# Editing a nanobody against a YitH acetyltransferase domain

The target is a YitH acetyltransferase (GNAT) domain-containing protein from Nitrobacteraceae.

Target sequence: MTSLARPTSSDLAIETMIGLARLATSHPIIVAGADSLLLHRDLHRRGYLRCATASGLYVRRGQYCAALIAGDRTLQAIEASIVSASRFLGATATIVVAIQSDEKGIGHKVRSRLEQLGFRIEAGVRCPSAFLLSAYRCNFASVGKAA

Starting nanobody, numbered sequentially along the chain: QVQLVESGGGLVQAGDSLRLSCAASGRSISSFLMAWFRQAPGKEREFVAAIFARNGIAYYADSVRGRFTISKDNAKNTVNLRMNSLKSEDTAIYYCAAFEVILPDGKGLEDAKDYWGQGTQVTVSS

Co-folded model of the target and the binder:
């Protein structure tokens, strides 16, 4: 019971994830990880109504501009959530991962996984409840207006 | 190694305004997500407002949105919290915090630290 007492619903963590991803209420957002239902509820309460879980029910690939991932406690679970959510992201997208594990080197391993999926790390922020890692993927077709 | 010193707290009446300041030394605030937290007696410390000092993106807890404004002054290395329409429920010790922002080079991802000030008391009498 008490180990479940620290949801991200009113914490700095969810507001920082929103800020790191520069989310507007009009943005389509995919949520994943063990806390995906809590993230969904909290985003809805804040007016982010275009939010879906990565559960696969009527969730369309490539339709989402951002993913928020939280609640996973192992590298393997975090990586699985990243892979699952990334399928629904467009070519230009932001992903924010809440790393809530004390495993040594986990941040670098998560970074490596994100880079393998085409993301570049934008920022990391240590909050009281998690290390938040933000990354973006941008289609180079828009670079320098060369297209 | 950042030191944070809050100032501007005090005793005010409900409906009054108050401005808190957080002076940072040792490092530029541009390296941090700067935040205000508060703790009322018998309650857990709660988030109030935060600002990415590098780009000025700010956000607020629901209980203070519309009444409080967080701002930064990178040249003075300070962060401020303007509190309007104060209520008795705003009575608390207010803490400045700095959460290190790690940029794209990836160095020190797990070494990111948080820093806290000593707090300043705000008391709102009805």
């Amino acid at each position: 019971m008490t180990s479940l007492a620290r949801p991200t619903s009113s914490d700095l963590a969810i507001e920082t994830m929103i800020g790191l991803a520069r989310l507007a209420t009009s943005h389509p957002i995919i949520v994943a990880g063990a806390d995906s239902l809590l993230l969904h509820r909290d985003l809805h309460r804040r007016g982010y109504l275009r939010c879906a879980t990565a559960s696969g029910l009527y969730v369309r690939r490539g339709q989402y501009c951002a993913a928020l991932i939280a609640g996973d406690r192992t590298l393997q679970a975090i990586e699985a959530s990243i892979v699952s959510a990334s399928r629904f992201l467009g070519a230009t997208a932001t992903i924010v991962v809440a790393i809530q594990s004390d495993e040594k080197g986990i941040g670098h391993k998560v970074r490596s996984r994100l880079e393998q999926l085409g993301f570049r790390i934008e920022a990391g922020v240590r909050c009281p409840s998690a290390f938040l890692l933000s990354a973006y993927r941008c289609n180079f077709a828009s670079v320098g207006k060369a297209a | 190694q950042v030191q944070l010193v809050e100032s501007g707290g005090g005793l005010v009446q409900a409906g009054d305004s108050l401005r808190l300041s957080c002076a940072a030394s040792g490092r530029s605030i541009s390296s941090f997500l700067m935040a205000w937290f508060r703790q009322a007696p018998g309650k857990e410390r709660e988030f109030v407002a935060a600002i990415f000092a590098r780009n000025g993106i700010a956000y607020y807890a629901d209980s203070v949105r519309g009444r409080f404004t967080i701002s930064k002054d990178n040249a003075k290395n300070t962060v401020n919290l303007r509190m309007n329409s104060l209520k008795s429920e705003d009575t608390a010790i207010y803490y400045c915090a700095a959460f290190e922002v790690i940029l794209p080079d990836g160095k020190g991802l797990e070494d990111a630290k948080d820093y806290w000030g000593q707090g300043t008391q705000v008391t709102v009498s009805s």

All structures and binding outcomes here are computed predictions, not measurements.

1. The first candidate edits the nanobody's Phe52 to Ala in CDR2 and Ile102 to Pro in CDR3, and comes out far behind the starting design in the prediction. Phe52 had rested against target Leu20 and Val125, while Ile102 made a backbone hydrogen bond with target Gly124. The model can no longer place the nanobody reliably. Alanine removes a hydrophobic ring and proline has no backbone NH to donate, so either could be responsible. The starting design remains the reference.

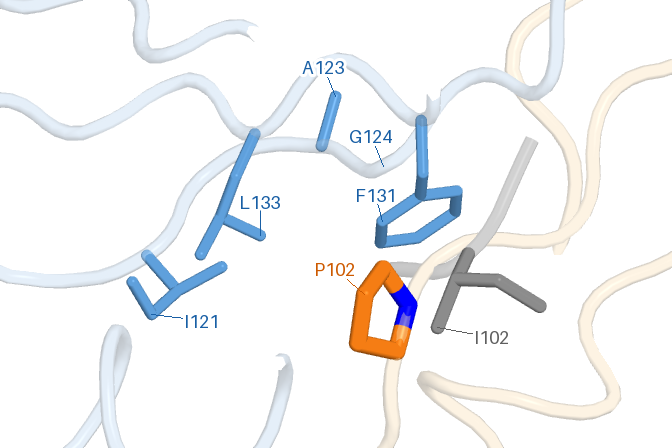
Ile102 to Pro near target Ala123 and Gly124, with the old side chain gray, the new one orange and target residues blue. In every panel, a dashed line is a polar contact in that particular model; only those that persist from model to model count as bonds in the text.

2. Glu110 to Gly, in CDR3, makes the nanobody less likely to bind, by the model. The glutamate hydrogen-bonded to the backbone of target Gly105 and Ile106, whereas glycine only grazes target Arg126. That polar anchor seems worth having, and the edit is dropped.

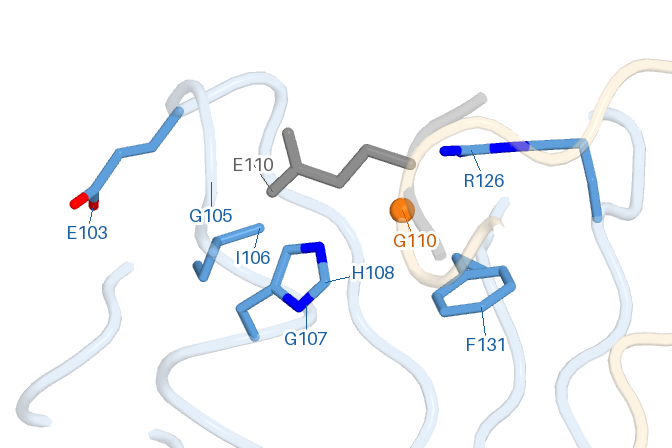
Glu110 to Gly near target Gly105, Ile106 and Arg126.

3. With Tyr59 to Trp in CDR2, the candidate falls behind in the prediction. Tryptophan covers the same helical target residues, Glu15, Thr16 and Gly19, but loses tyrosine's hydrogen bond to Thr16. A larger ring apparently does not make up for the hydroxyl, so Tyr59 stays.

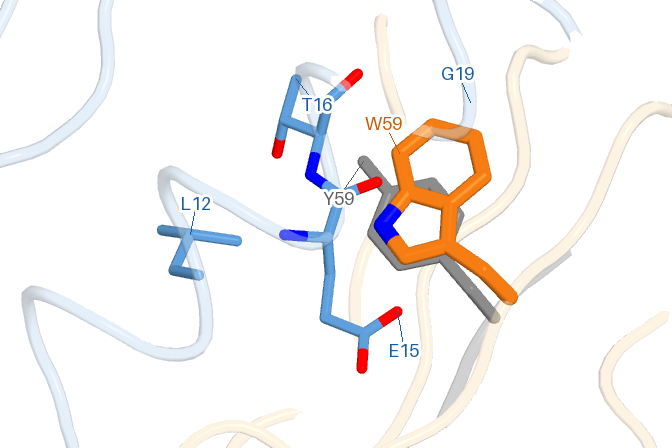
Tyr59 to Trp near target Glu15, Thr16 and Gly19.

4. Phe52 to Tyr also comes out behind the reference in the prediction. The ring still meets target Leu20 but no longer reaches Val125. The added hydroxyl may sit poorly between these hydrophobic side chains, and phenylalanine is retained.

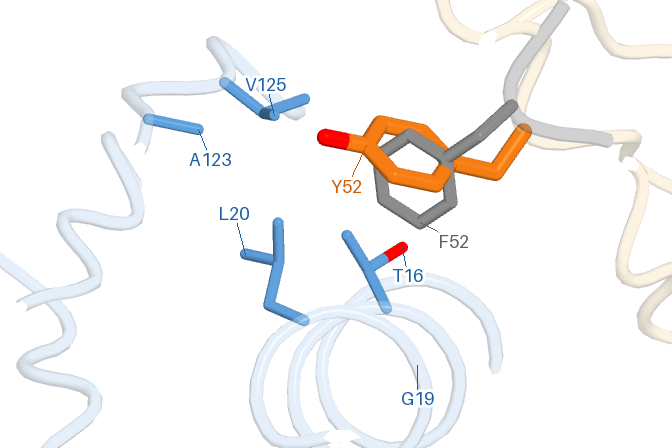
Phe52 to Tyr near target Leu20 and Val125.

5. Two CDR3 edits, Pro104 to Gly and Asp114 to Thr, give a candidate that is more likely to bind, by the model. Proline lay against target Glu122 and hydrogen-bonded through its backbone to target Arg111. Glycine instead forms a backbone-to-backbone bond with Glu122, plausibly helped by its flexibility and free NH. Thr114 brushes target Arg126, where aspartate had no stable contact. The credit cannot be divided, and both edits enter the new reference.

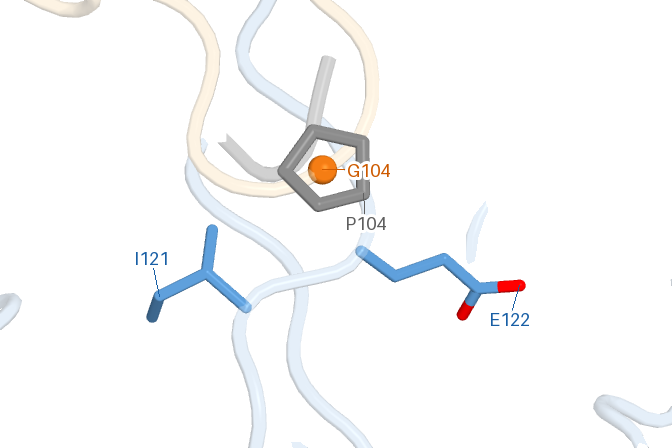
Pro104 to Gly near target Ile121 and Glu122.

6. Ala50 to Lys, in CDR2, puts the candidate far behind in the prediction. Alanine made only slight contact with target Leu12, and with lysine the model finds no dependable arrangement of the complex. A long, charged side chain probably cannot fit beside that leucine. Ala50 stays.

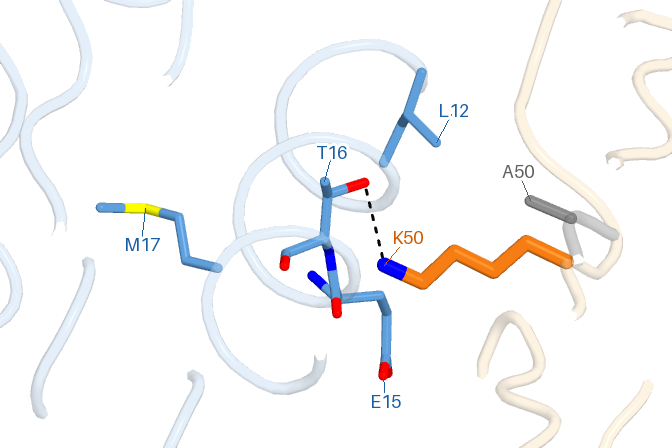
Ala50 to Lys near target Leu12 and Thr16.

7. This candidate combines Leu33 to Tyr in CDR1 with Glu110 to Asp, and by the model it is much less likely to bind. Leucine touched target Thr16 and Val125, but tyrosine keeps only Thr16. Position 110, already loosely engaged in this reference, makes just glancing contacts as aspartate, and the nanobody's Ala112 loses its backbone bond to target Arg126. Tyrosine may be too bulky here, though the pair does not isolate it. Neither edit is kept.

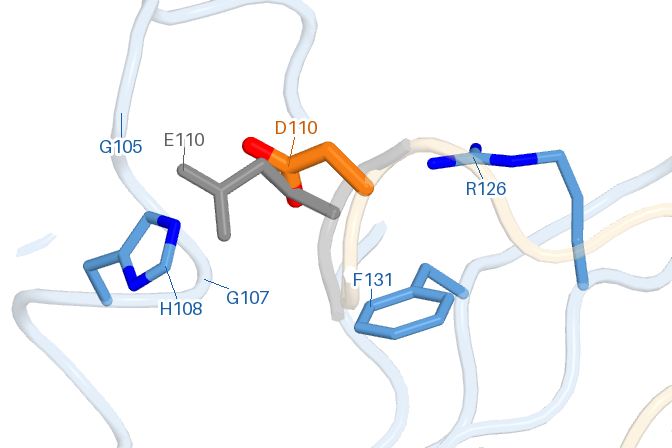
Glu110 to Asp near target Gly105, His108 and Arg126.

8. Pairing Asp105 to Gly with Glu110 to Asp, both in CDR3, brings the candidate out ahead in the prediction. Position 105 trades a salt bridge with target Arg111 for backbone hydrogen bonds to Arg111 and target Ile121. Asp110 now lies against target His108 and hydrogen-bonds to it. Since aspartate made no such bond in candidate 7, its role seems to depend on the rest of the nanobody. Both edits pass into the reference.

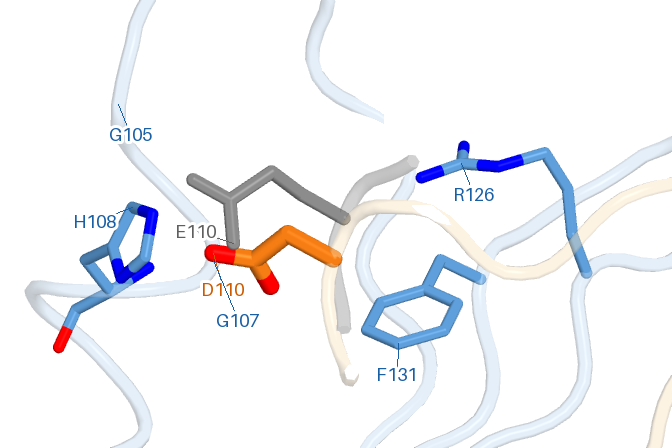
Glu110 to Asp near target Gly107 and His108.

9. Gly104 to Val with Ala112 to Glu, again in CDR3, leaves the nanobody far less likely to bind, by the model. Valine loses glycine's backbone bond to target Glu122, perhaps because a branched residue restricts the loop. Glu112 presses against target Phe131, which alanine only skimmed, placing a charge beside a hydrophobic ring. Either could be costly, and the reference stands.

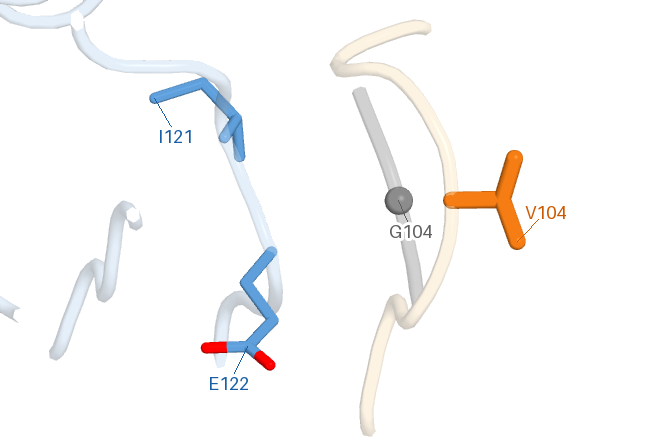
Gly104 to Val near target Ile121 and Glu122.

10. The prediction for Leu33 to Asp plus Thr114 to Asn falls well behind the reference. Aspartate keeps only faint contact with target Thr16, where leucine sat firmly, and asparagine loses the hydrogen bond that Thr114 makes in this reference to the backbone of target Arg126. The nanobody's Tyr59 also lets go of Thr16. A charge may be unwelcome at position 33, but the two effects cannot be separated. Both edits are discarded.

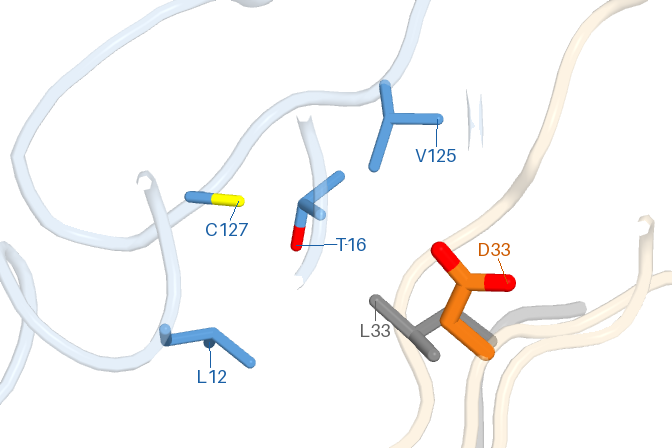
Leu33 to Asp near target Thr16 and Val125.

11. A single CDR3 edit, Phe99 to Asn, comes out far ahead in the prediction. Phenylalanine leaned on target Pro128, while asparagine only lightly contacts that residue and its surroundings. The gains appear nearby: the nanobody's Glu100 forms a backbone-to-backbone bond with target Arg126, and its Leu33 and Phe52 both settle against target Val125, although Phe52 leaves target Leu20. The large ring may have been holding CDR3 away from the target's strand. This candidate becomes the reference.

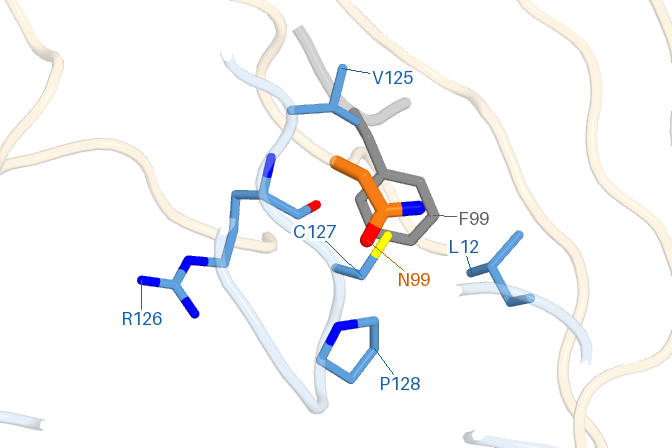
Phe99 to Asn near target Leu12, Arg126 and Pro128.

12. Ala112 to Phe makes binding much less likely, by the model. In the current reference, alanine nestles against target Phe131 and bonds through its backbone to target Arg126. Phenylalanine lies against Arg126 without either interaction, and the nanobody's Asp110 loses its hydrogen bonds to target Ile106 and His108. The extra bulk probably displaces the loop, so alanine remains.

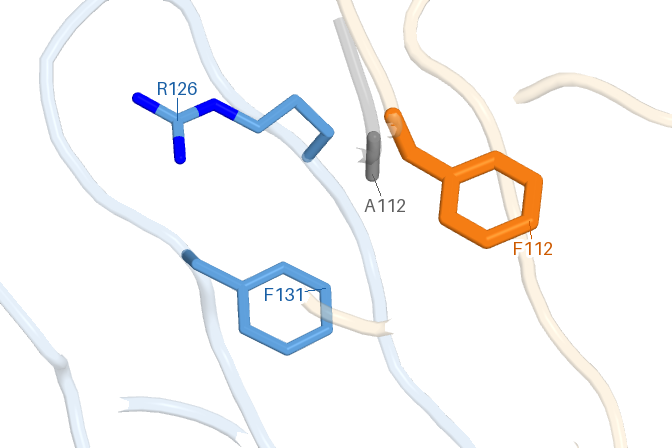
Ala112 to Phe near target Arg126 and Phe131.

13. Taking Asn99 to Phe and Asp110 to Gly together, the candidate lands far behind in the prediction. The restored ring contacts target Leu12, Arg126 and Pro128, yet the backbone bond from the nanobody's Glu100 to Arg126 disappears. Glycine also gives up aspartate's hydrogen bonds to target Ile106, Gly107 and His108, at the start of a helix, where free backbone NH groups typically welcome a carboxylate. Both losses echo earlier candidates, and the reference is unchanged.

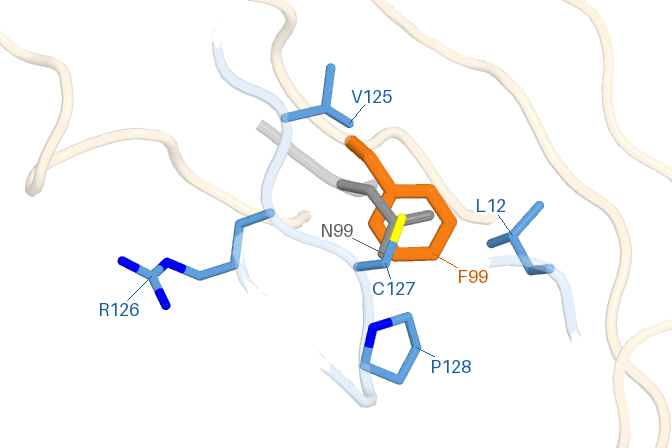
Asn99 to Phe near target Leu12, Arg126 and Pro128.

14. With Leu109 to Thr and Lys113 to Arg in CDR3, the nanobody is less likely to bind, by the model. Leucine reached target His108, Arg111 and Phe131; the shorter threonine meets Gly107 and Phe131, and neighboring Asp110 in the nanobody loses hydrogen bonds. Arginine, like lysine, only brushes target Arg126. The contacts point toward position 109 without proving it, and neither edit is adopted.

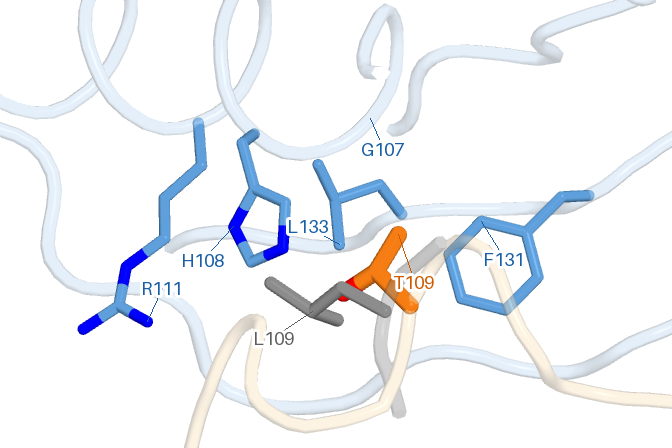
Leu109 to Thr near target His108, Arg111 and Phe131.

15. Asn99 to Phe, now with Lys113 to Ala, comes out a long way behind in the prediction. Alanine gives up only a slight contact with target Arg126. With phenylalanine back, the nanobody's Glu100 again loses its backbone bond to Arg126, and its Phe52 shifts from target Val125 toward Leu20. This reverses the changes in candidate 11, suggesting the ring is the main cost. The reference holds.

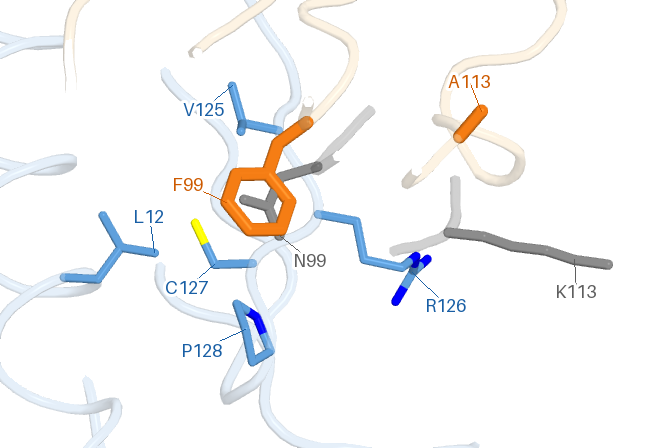
Asn99 to Phe and Lys113 to Ala, with target Val125, Arg126 and Pro128.

16. Gly105 to Trp trails the reference in the prediction. Tryptophan rests against target Arg111 but forfeits glycine's backbone hydrogen bond to it, and the nanobody's Asp110 loses bonds to target Ile106 and His108. The loop's shape seems to matter more here than added surface, and glycine is kept.

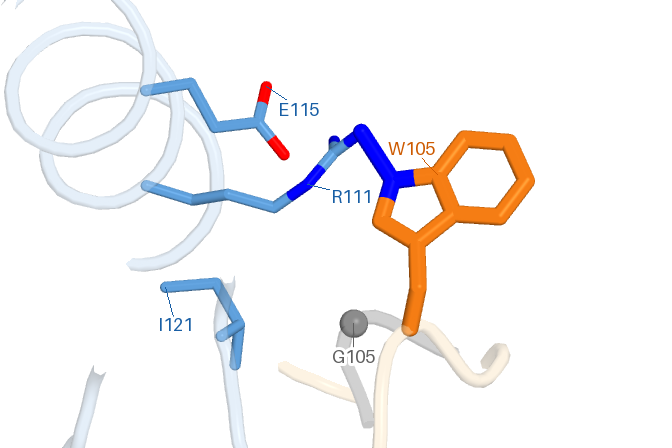
Gly105 to Trp near target Arg111 and Ile121.

The best design overall is candidate 11, which carries Phe99 to Asn, Pro104 to Gly, Asp105 to Gly, Glu110 to Asp and Asp114 to Thr. It comes out far ahead of the start in the prediction, with a confidently modelled interface.

Final sequence: QVQLVESGGGLVQAGDSLRLSCAASGRSISSFLMAWFRQAPGKEREFVAAIFARNGIAYYADSVRGRFTISKDNAKNTVNLRMNSLKSEDTAIYYCAANEVILGGGKGLDDAKTYWGQGTQVTVSS

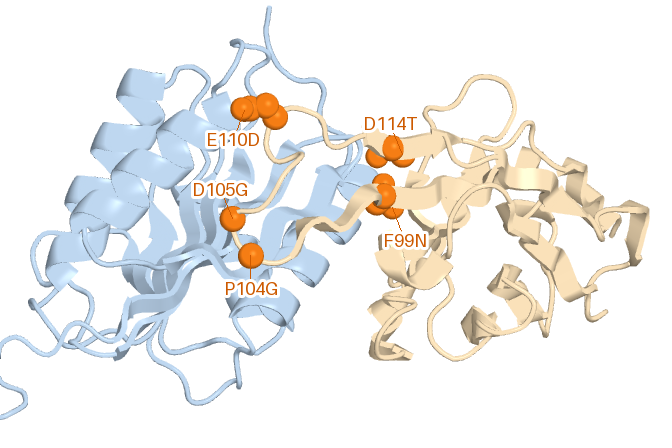
The whole final complex, with the target pale blue, the nanobody pale orange and side chains that differ from the start as orange spheres.

For this target, the predictions favor a CDR3 that lies close along the strand from Glu122 to Arg126, held by backbone hydrogen bonds from nanobody positions 100, 102 and 104. That fit goes with a modest asparagine at 99, glycines at 104 and 105, and a small alanine at 112. They also favor Asp110 bonding to target Ile106 through His108, with Leu109 beside it covering target Phe131.

On the helical side, the preferred nanobody keeps hydrophobic Leu33 and Phe52 spanning target Thr16 and Val125, tyrosine at 59 and alanine at 50. Its framework adds Phe37 and Phe47 against target Leu12, plus salt bridges from Glu44 to target Arg6 and from Arg65 to target Glu15, though these positions were never varied. The predictions argue against large rings at 99, 105 or 112, lysine at 50, tyrosine at 52, tryptophan at 59 and the loss of the acidic side chain at 110.